# A minibinder against a bacterial antirestriction protein

This site asks a binder to cover exposed aromatic rings while accommodating the charged groups around them. Burying a ring is usually favorable, but burying a carboxylate without a partner carries a cost, and here the two lie close together. The target is a bacterial antirestriction protein, possibly a single domain of it, and the binder is a 74-residue helical miniprotein.

Target sequence: MNKSIGDESEQITCREATYESVRNTGCPYFPYFGESKYQFTEAASSLLRELCDEYRVGSWSCMELSNGAWYVYPLDCETMCLKDGDGGLHLMSADGAGLAVTAYLVNQLSWMYHEDGQAEESMAASDHFHNLREFYFEHPDAAAIFNVVD

Starting binder: MKTYAEINREAYRAYPEFARNELRFLKRKLAEVLADPSGDPEKLAIVRKQFERYGEVLFASDEAYEEVRRRYLQ

A model of the two together, with the target as the first chain:
């Protein structure tokens, strides 16, 4: 679906995941994050608590991208301030924070699968990571996201 | 405690395939940003910062990295 950046008619689009899609779609990263996107969301929430001092718990949803990637994001926040690990703080939307934590986790998964000798799973996770990056490079919060997870 | 950047650098050193994939991505983004007539400075800054963070571990030689650094990362 996605083409070069210079072709605006071929931009990556997104849509909120449906109840049916969430219910019928397993998490491809079993056993590391469980059998469902809900269990992946538990890992994402835990990471967000580590990166954002004000975040504790809340509802999450899933966004599906036209290039085959997906991310989870918190629902009960509008803007969030995430740490970059060097003492820097970066303001972004809750949508941006979701992209950041999802990208972080799938990138780590690609390395973990590689270390375990699971080349096919590693490649799939790496493709997911790069498809997310294609999307958030164009995101209003791009600079903040890159500063936190890169 | 390791930062995300430190973790990424270690992975790129250990796993050349990941380093090659990352360099391909960054080179493509740099080319796209430089070819864009709008000249979006925020996108250029993002790409420059990624090269500054990872260039030493992504390029096959110090000479290749230094050429990109001199030309684009001033």
């Amino acid at each position: 679906m996605n083409k070069s950046i210079g072709d605006e008619s071929e931009q990556i689009t997104c849509r909120e995941a449906t109840y049916e899609s969430v219910r019928n779609t397993g998490c491809p990263y079993f056993p590391y994050f469980g059998e469902s996107k809900y269990q992946f969301t538990e890992a994402a929430s835990s990471l967000l608590r580590e990166l954002c001092d004000e975040y504790r718990v809340g509802s999450w949803s899933c966004m599906e991208l036209s290039n085959g990637a997906w991310y989870v994001y918190p629902l009960d926040c509008e803007t969030m301030c995430l740490k970059d690990g060097d003492g820097g703080l970066h303001l972004m939307s809750a949508d941006g924070a979701g992209l950041a934590v999802t990208a972080y986790l799938v990138n780590q998964l690609s390395w973990m699968y590689h270390e375990d000798g699971q080349a096919e799973e590693s490649m799939a996770a790496s493709d997911h990571f790069h498809n997310l990056r294609e999307f958030y490079f164009e995101h209003p919060d791009a600079a903040a996201i890159f500063n936190v997870v890169d | 405690m390791k930062t995300y950047a430190e973790i990424n650098r270690e992975a790129y050193r250990a796993y050349p395939e990941f380093a090659r994939n990352e360099l391909r991505f960054l080179k493509r983004k740099l080319a796209e940003v430089l070819a864009d007539p709008s000249g979006d400075p925020e996108k250029l800054a993002i790409v420059r910062k990624q090269f500054e963070r990872y260039g030493e571990v992504l390029f096959a030689s110090d000479e290749a990295y230094e050429e990109v650094r001199r030309r684009y990362l001033q």

All structures and outcomes here are computed predictions, and real binding may differ. Each round applies changes to the incumbent, the best binder so far.

## Target Phe137, Phe146 and the acidic terminus

In round 1, E32V/E42P/R53H seems to diminish predicted affinity. Binder Arg53, on helix 3, hydrogen-bonds to the backbone of target Phe146, Asn147 and Asp150, whereas the shorter histidine holds no steady contact. Binder Pro42 gives up the glutamate's contact with target Ala143, and position 32 has little to lose. The arginine's lost reach is the likeliest cause, though it is not tested alone.

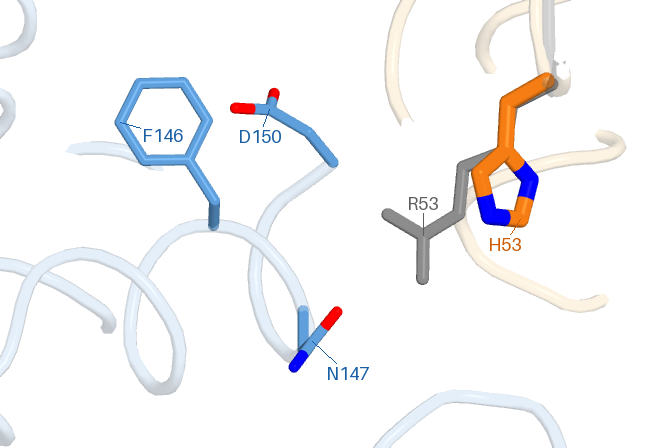
R53H beside target Phe146, Asn147 and Asp150, with the old side chain gray, the new one orange and target residues blue. Dashes in these pictures mark polar contacts in a single prediction; the text goes by what most predictions agree on, which may be fewer bonds.

In round 2, the K29H/Q50I change seems to hurt predicted binding badly. The variant has no reliable placement, so only the old contacts offer clues. Binder Lys29 pairs with target Glu134 and lies against Phe137, while binder Gln50 rests on target Phe146 and hydrogen-bonds to Asp150. Each combines packing with a polar interaction, which the replacements may be unable to reproduce.

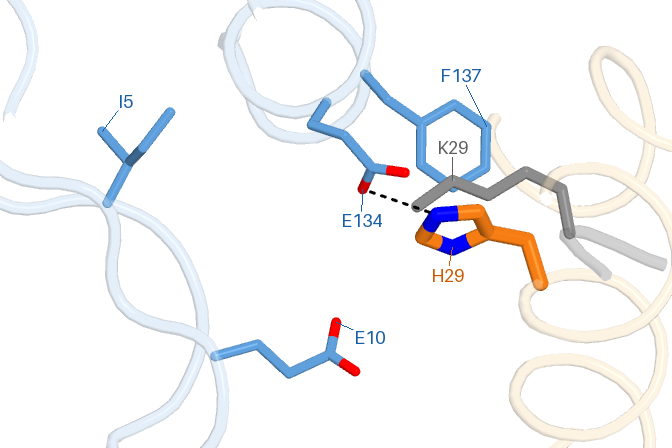
K29H with target Glu134 and Phe137.

Predicted consequence of A5N/V33W/V47Y in round 3: greatly weakened binding. Binder Val33 and Val47 both meet target Phe137 in the incumbent, while binder Ala5 has no steady partner. Large aromatics in place of the valines could crowd that ring, but the modelled complex is too uncertain to show it.

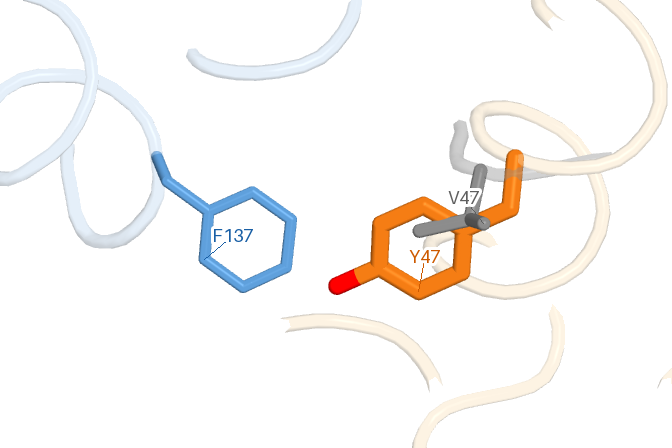
V47Y beside target Phe137.

Round 4 puts E22Q/R28N/I46Y on the binder; predicted affinity falls far below the incumbent's. The changes remove salt bridges from binder Glu22 to target Arg133 and from binder Arg28 to target Glu134. They also enlarge binder Ile46, which nestles among target Phe137, Ala142, Ala143 and Phe146. No dependable pose emerges, so lost charge pairing and crowding cannot be separated.

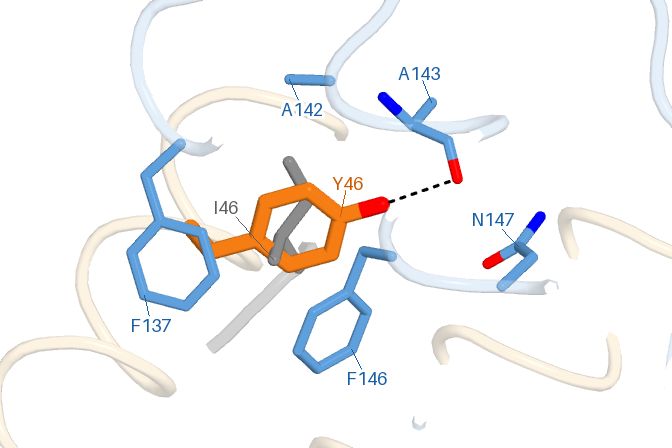
I46Y among target Phe137, Ala142, Ala143 and Phe146.

In round 5, grafting F18Y/R53E/Y54W onto the incumbent loosens its predicted grip. Binder Tyr18 stays against target Trp111 and His114 and adds hydrogen bonds to Ser122 and the Ser110 backbone. Binder Trp54 still engages target Asp150. Binder Glu53, however, loses the arginine's backbone bonds and brings negative charge near that same aspartate, a repulsion that plausibly outweighs the gains.

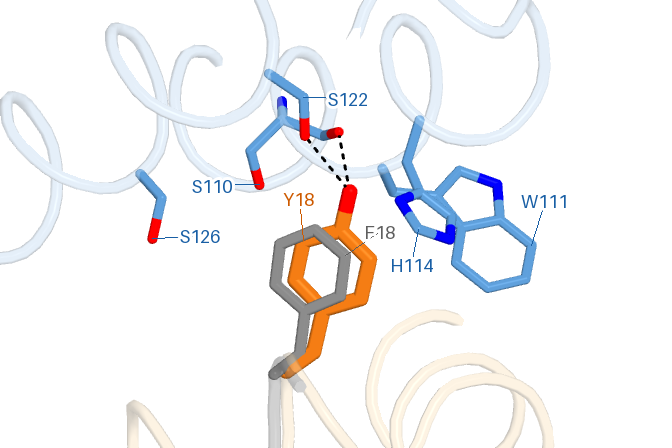
F18Y with target Ser110, Trp111, His114 and Ser122.

In round 6, A5T/F25Y/K49F seems to diminish predicted affinity sharply. Binder Thr5 gains a bond to the target Asp150 backbone, and binder Tyr25 remains against target Arg133. Binder Phe49 touches target Asn147 but cannot hydrogen-bond as lysine does, and binder Ile7 leaves target Trp111. These modest differences do not fully explain so large a drop.

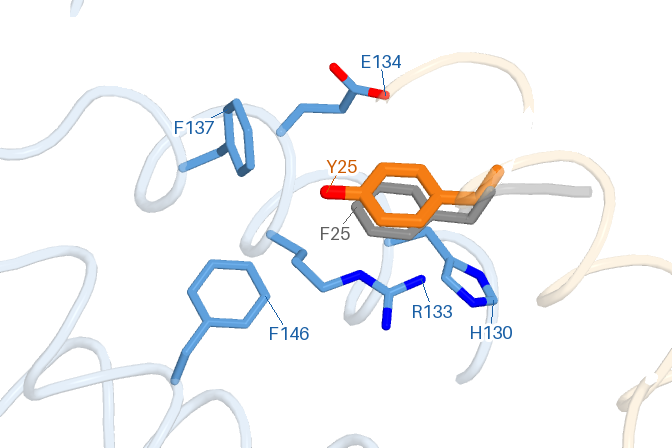
F25Y among target His130, Arg133, Glu134, Phe137 and Phe146.

The A5N/I46L/Q50R change in round 7 seems to hurt modelled binding severely. Binder Leu46 keeps the isoleucine's partners, and binder Asn5 only grazes the target. Binder Arg50 forms a salt bridge with target Asp150 but also approaches the positive target Arg133, so one charge may be satisfied at the expense of another. Binder Ile7 again loses target Trp111.

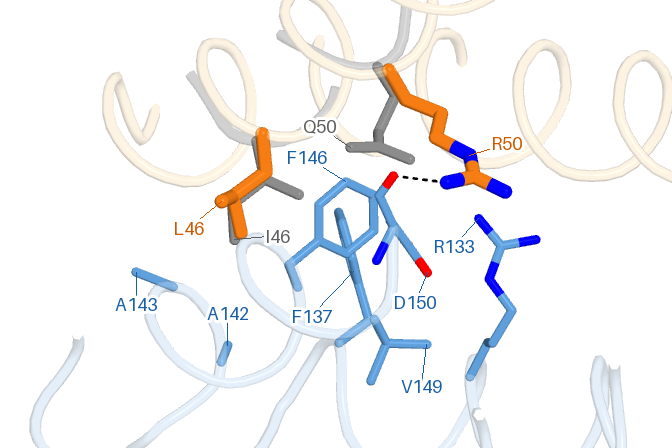
I46L/Q50R with target Arg133, Phe137, Phe146 and Asp150.

## Binder helix 1 and target Tyr104

Expected consequence of Y4N/E32Y/I46Y in round 8: weakened binding. Binder Asn4 retains target Tyr104 but loses the bond to Asn107, while binder Tyr32 gains target Phe137 and Glu138. Binder Tyr46 hydrogen-bonds to target Arg133, keeping only Phe146 of its former nonpolar partners. Tyrosine can therefore be accommodated at 46, but appears to fill that patch less well. The starting design remains the incumbent.

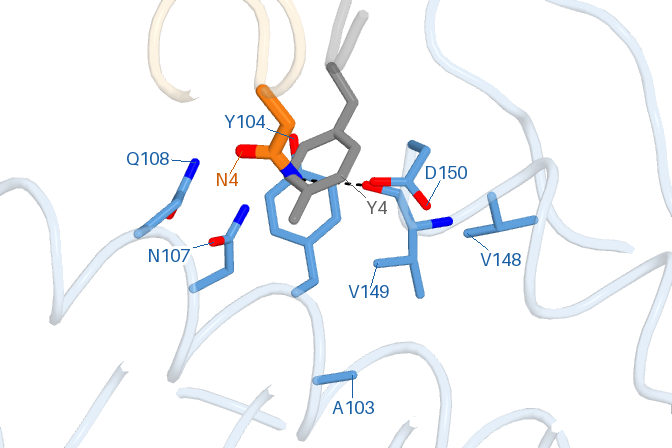
Y4N with target Tyr104, Asn107, Val149 and Asp150.

Round 9 puts Y4Q/A5K on the binder; predicted affinity rises above the incumbent's. Binder Tyr4 spans target Tyr104, Asn107, Val149 and Asp150, whereas Gln4 stays against target Tyr104 and hydrogen-bonds to it and to Gln108. An amide can both donate and accept, which suits these partners. Binder Lys5 only brushes target Asp86 and Asp150, though its charge may complement them.

Elsewhere, binder Phe25 gains target Phe146, while binder Gln50 and Arg53 lose bonds to target Asp150. Neither change can take the credit alone, and both are carried forward.

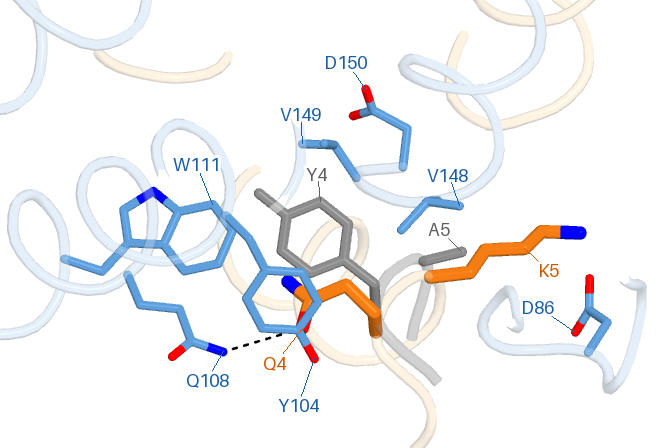
Y4Q/A5K with target Asp86, Tyr104, Gln108 and Asp150.

## Around target Arg133 and Asp150

In round 10, grafting E17R/A35V/Q50K onto the new incumbent greatly loosens its predicted grip. The binder cannot be placed with confidence. Of the replaced residues, only binder Gln50 has steady contacts, with target Phe146 and Asp150. As in round 7, a positive charge near target Arg133 may be unwelcome, although charge cannot account for the isoleucine variant in round 2.

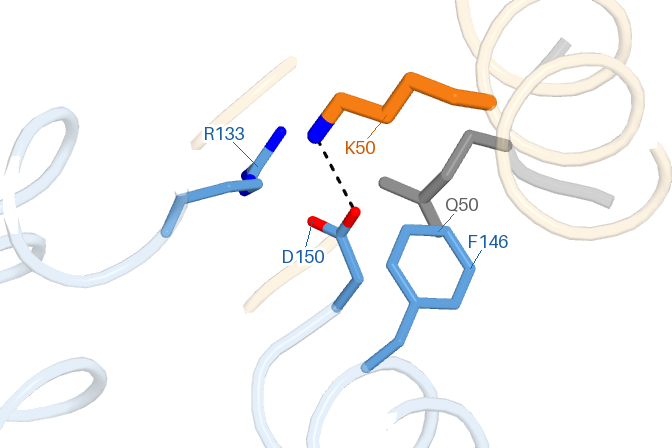
Q50K with target Arg133, Phe146 and Asp150.

In round 11, T3H/E32Q/Y54V seems to diminish computed affinity greatly. Binder Gln32 gains a hydrogen bond to target Glu138, but binder His3 loses the threonine's contact with target Gly85. Binder Val54 has neither the ring that Tyr54 lays against target Asp150 nor the hydroxyl to bond with its backbone. Those losses probably outweigh the new bond.

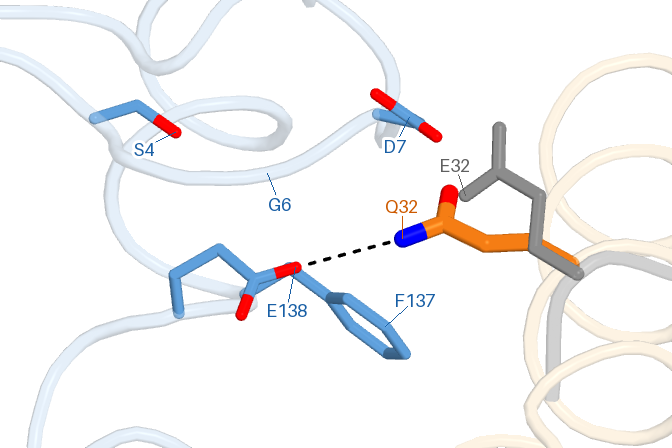
E32Q with target Phe137 and Glu138.

In round 12, the N21P/E22Y/S38K change seems to help predicted binding. On helix 2, binder Pro21 settles against target His130, which the asparagine only skims. Binder Tyr22 trades the glutamate's salt bridge with target Arg133 for packing against it, and removes a negative charge from beside target Asp150. That relief may be worth more than the ion pair. Binder Lys38, in a loop, has no lasting contact.

Farther away, binder Lys5 now pairs with target Asp86 and bonds to the Asp84 backbone, and binder Phe25 reaches target Phe137. The contributions cannot be separated, and all three changes join the incumbent.

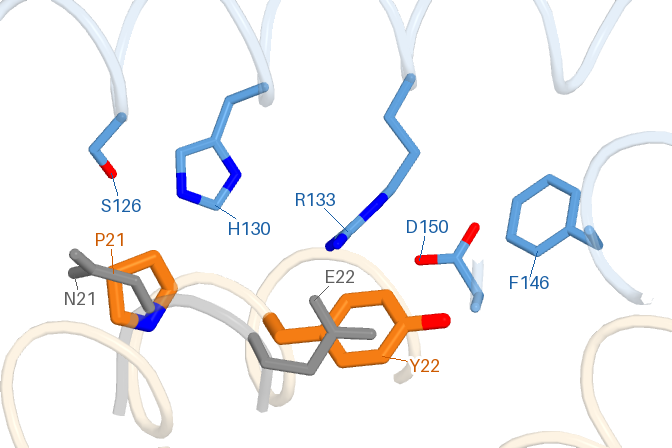
N21P/E22Y with target His130, Arg133 and Asp150.

## Target Trp111 and His114

Predicted consequence of M1G/R9A/A11V in round 13: much weaker binding. Binder positions 1 and 9 have no steady target contact before or after. Binder Val11 meets target Trp111 as alanine does, but binder Lys5 loses target Asp84, Asn147 and Asp150. Valine is bulkier and less suited to helices, so it may disturb the seating of helix 1.

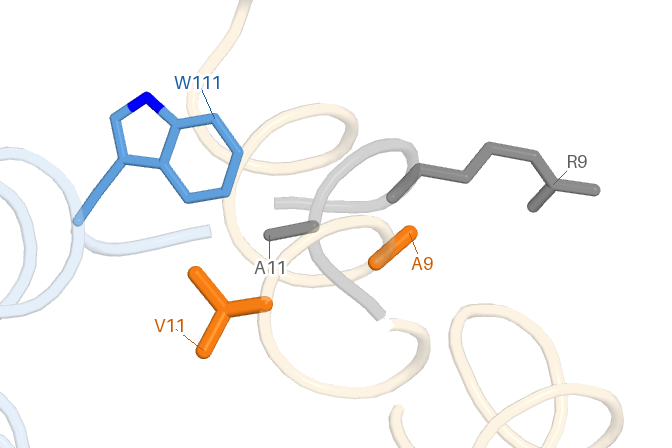
R9A/A11V with target Trp111.

Round 14 puts A11V/V68Y/R71A on the binder; predicted affinity drops far below the incumbent's. The pose shifts, and binder Val11 leaves target Trp111 for glancing contact with Ser110 and Ser126. Binder Gln4 loses target Gln108, and binder Lys5 loses target Asp84 and Asp86. The helix 4 positions, 68 and 71, make no steady target contact, though they could affect the fold.

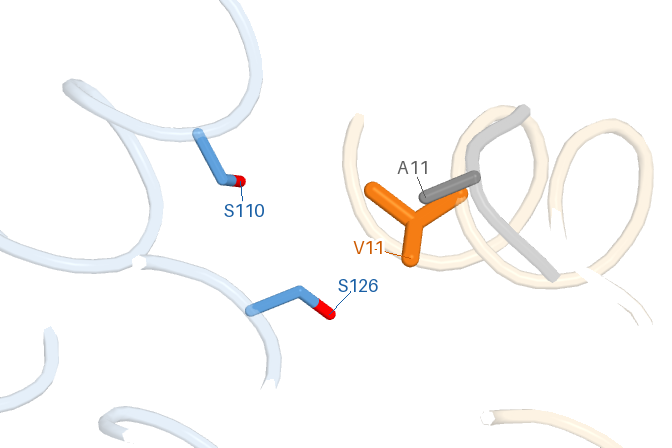
A11V near target Ser110 and Ser126, with the old binder laid onto the new pose.

In round 15, grafting A11V/E52A onto the incumbent greatly loosens its modelled grip. Binder position 52 has no regular target partner in either form. Binder Val11 still touches target Trp111, yet binder Lys5 sheds the same contacts as in round 13. The repetition strengthens the case against valine without isolating it.

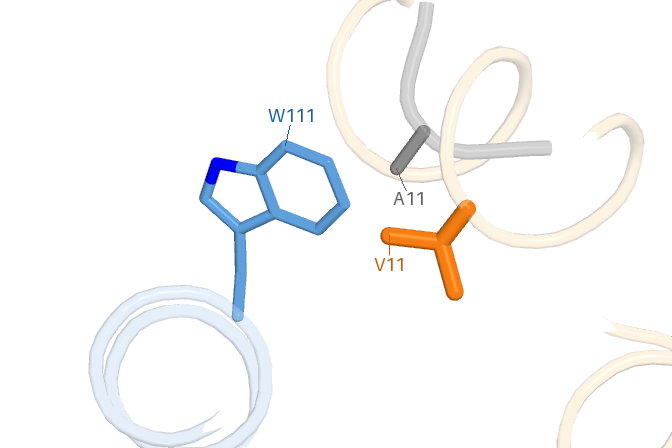
A11V beside target Trp111.

In round 16, A11V/Y15N/E17S seems to diminish predicted affinity. Binder Asn15 scarcely reaches target His114, against which the tyrosine rests, and binder Ser17 loses the glutamate's hydrogen bond to it. Binder Val11 stays on target Trp111, with the same losses at binder Lys5. The contacts do not explain why this decline is milder than the other A11V results.

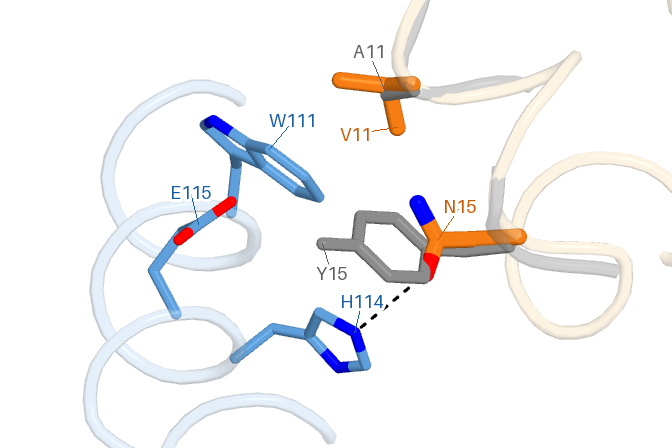
A11V/Y15N with target Trp111, His114 and Glu115.

## The polar rim

In round 17, the I7G/Y15L/K43L change seems to hurt predicted binding badly. No trustworthy pose results. In the incumbent, binder Ile7 covers target Trp111, binder Tyr15 meets target His114, and binder Lys43 lies along target Phe137 while pairing with Glu138. Glycine removes a side chain and tends to destabilize helices, and leucine cannot form a salt bridge, so both aromatic patches may suffer.

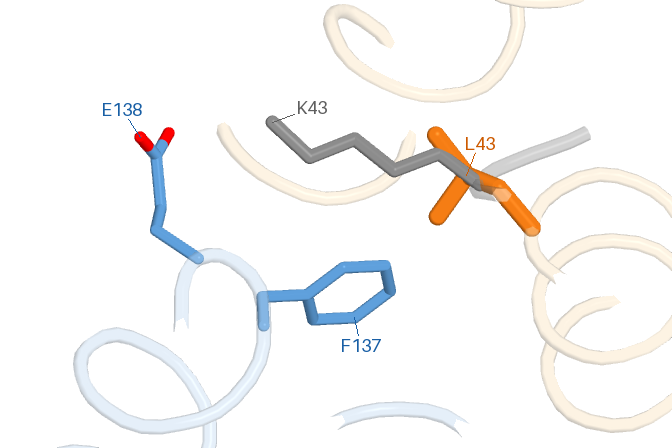
K43L beside target Phe137 and Glu138.

Expected consequence of Q4R/R28K/K49I in round 18: greatly weakened binding. Binder Arg4 exchanges the glutamine's hydrogen bonds for bonds to the backbone of target Val148 and Val149. Binder Lys28 keeps its charge but loses target Glu134, suggesting that arginine's reach matters. Binder Ile49 loses target Asn147, and binder Lys5 and Asn8 also give up bonds to the target backbone. Any of these could contribute.

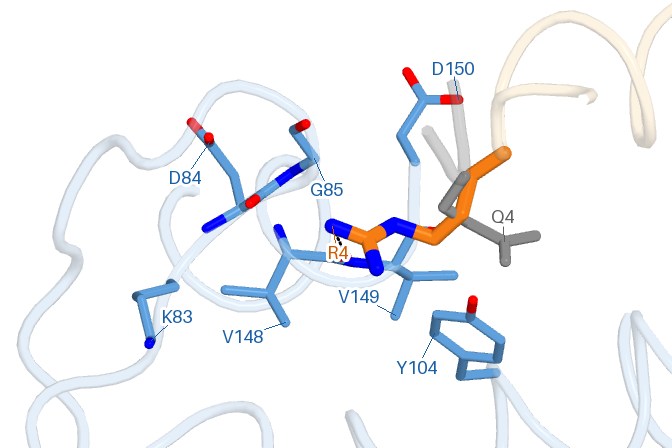
Q4R with target Tyr104, Val148, Val149 and Asp150.

## The whole interface

The best design is the incumbent from round 12, carrying Y4Q/A5K/N21P/E22Y/S38K. It is predicted to bind far better than the start, with a confidently modelled interface.

Final binder: MKTQKEINREAYRAYPEFARPYLRFLKRKLAEVLADPKGDPEKLAIVRKQFERYGEVLFASDEAYEEVRRRYLQ

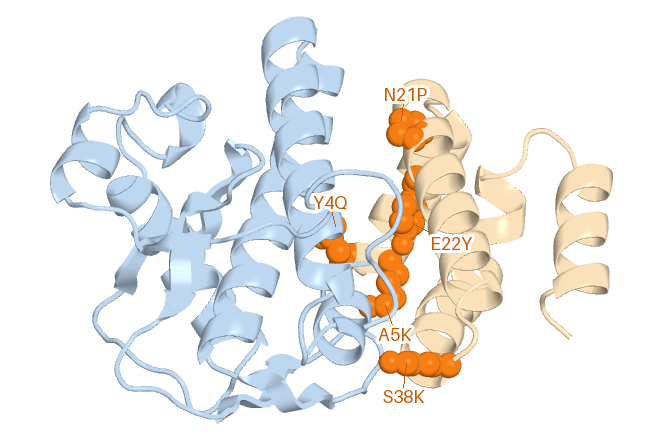
The final complex, with the target pale blue, the binder pale orange and side chains that differ from the start as orange spheres.

The predictions favor closely fitted nonpolar cover over both aromatic patches. Binder Ile7, Ala11 and Phe18 surround target Trp111, while binder Phe25, Ile46 and Val47 cover the patch formed by target Phe137 and Phe146. Between the patches, the favored design lays binder Pro21 against target His130 and a neutral Tyr22 against target Arg133.

Around that core, the predictions favor long positive side chains facing the acids: binder Lys5 for target Asp86, and binder Arg28, Lys29 and Lys43 for target Glu134 and Glu138. Binder Gln4 and Asn8 offer amides to target Tyr104, Gln108 and Asn107. Binder Lys49, Gln50, Arg53 and Tyr54 hold the target's C-terminal stretch through hydrogen bonds and packing.

Because every round combines changes, the cautions are inferences. The predictions disfavor valine at binder position 11, large aromatics at 33, 46 and 47, nonpolar residues at 49, and shorter replacements for binder Arg28 or Arg53. They also favor keeping a neutral amide at 50, where a charge attracted to target Asp150 must also sit beside target Arg133.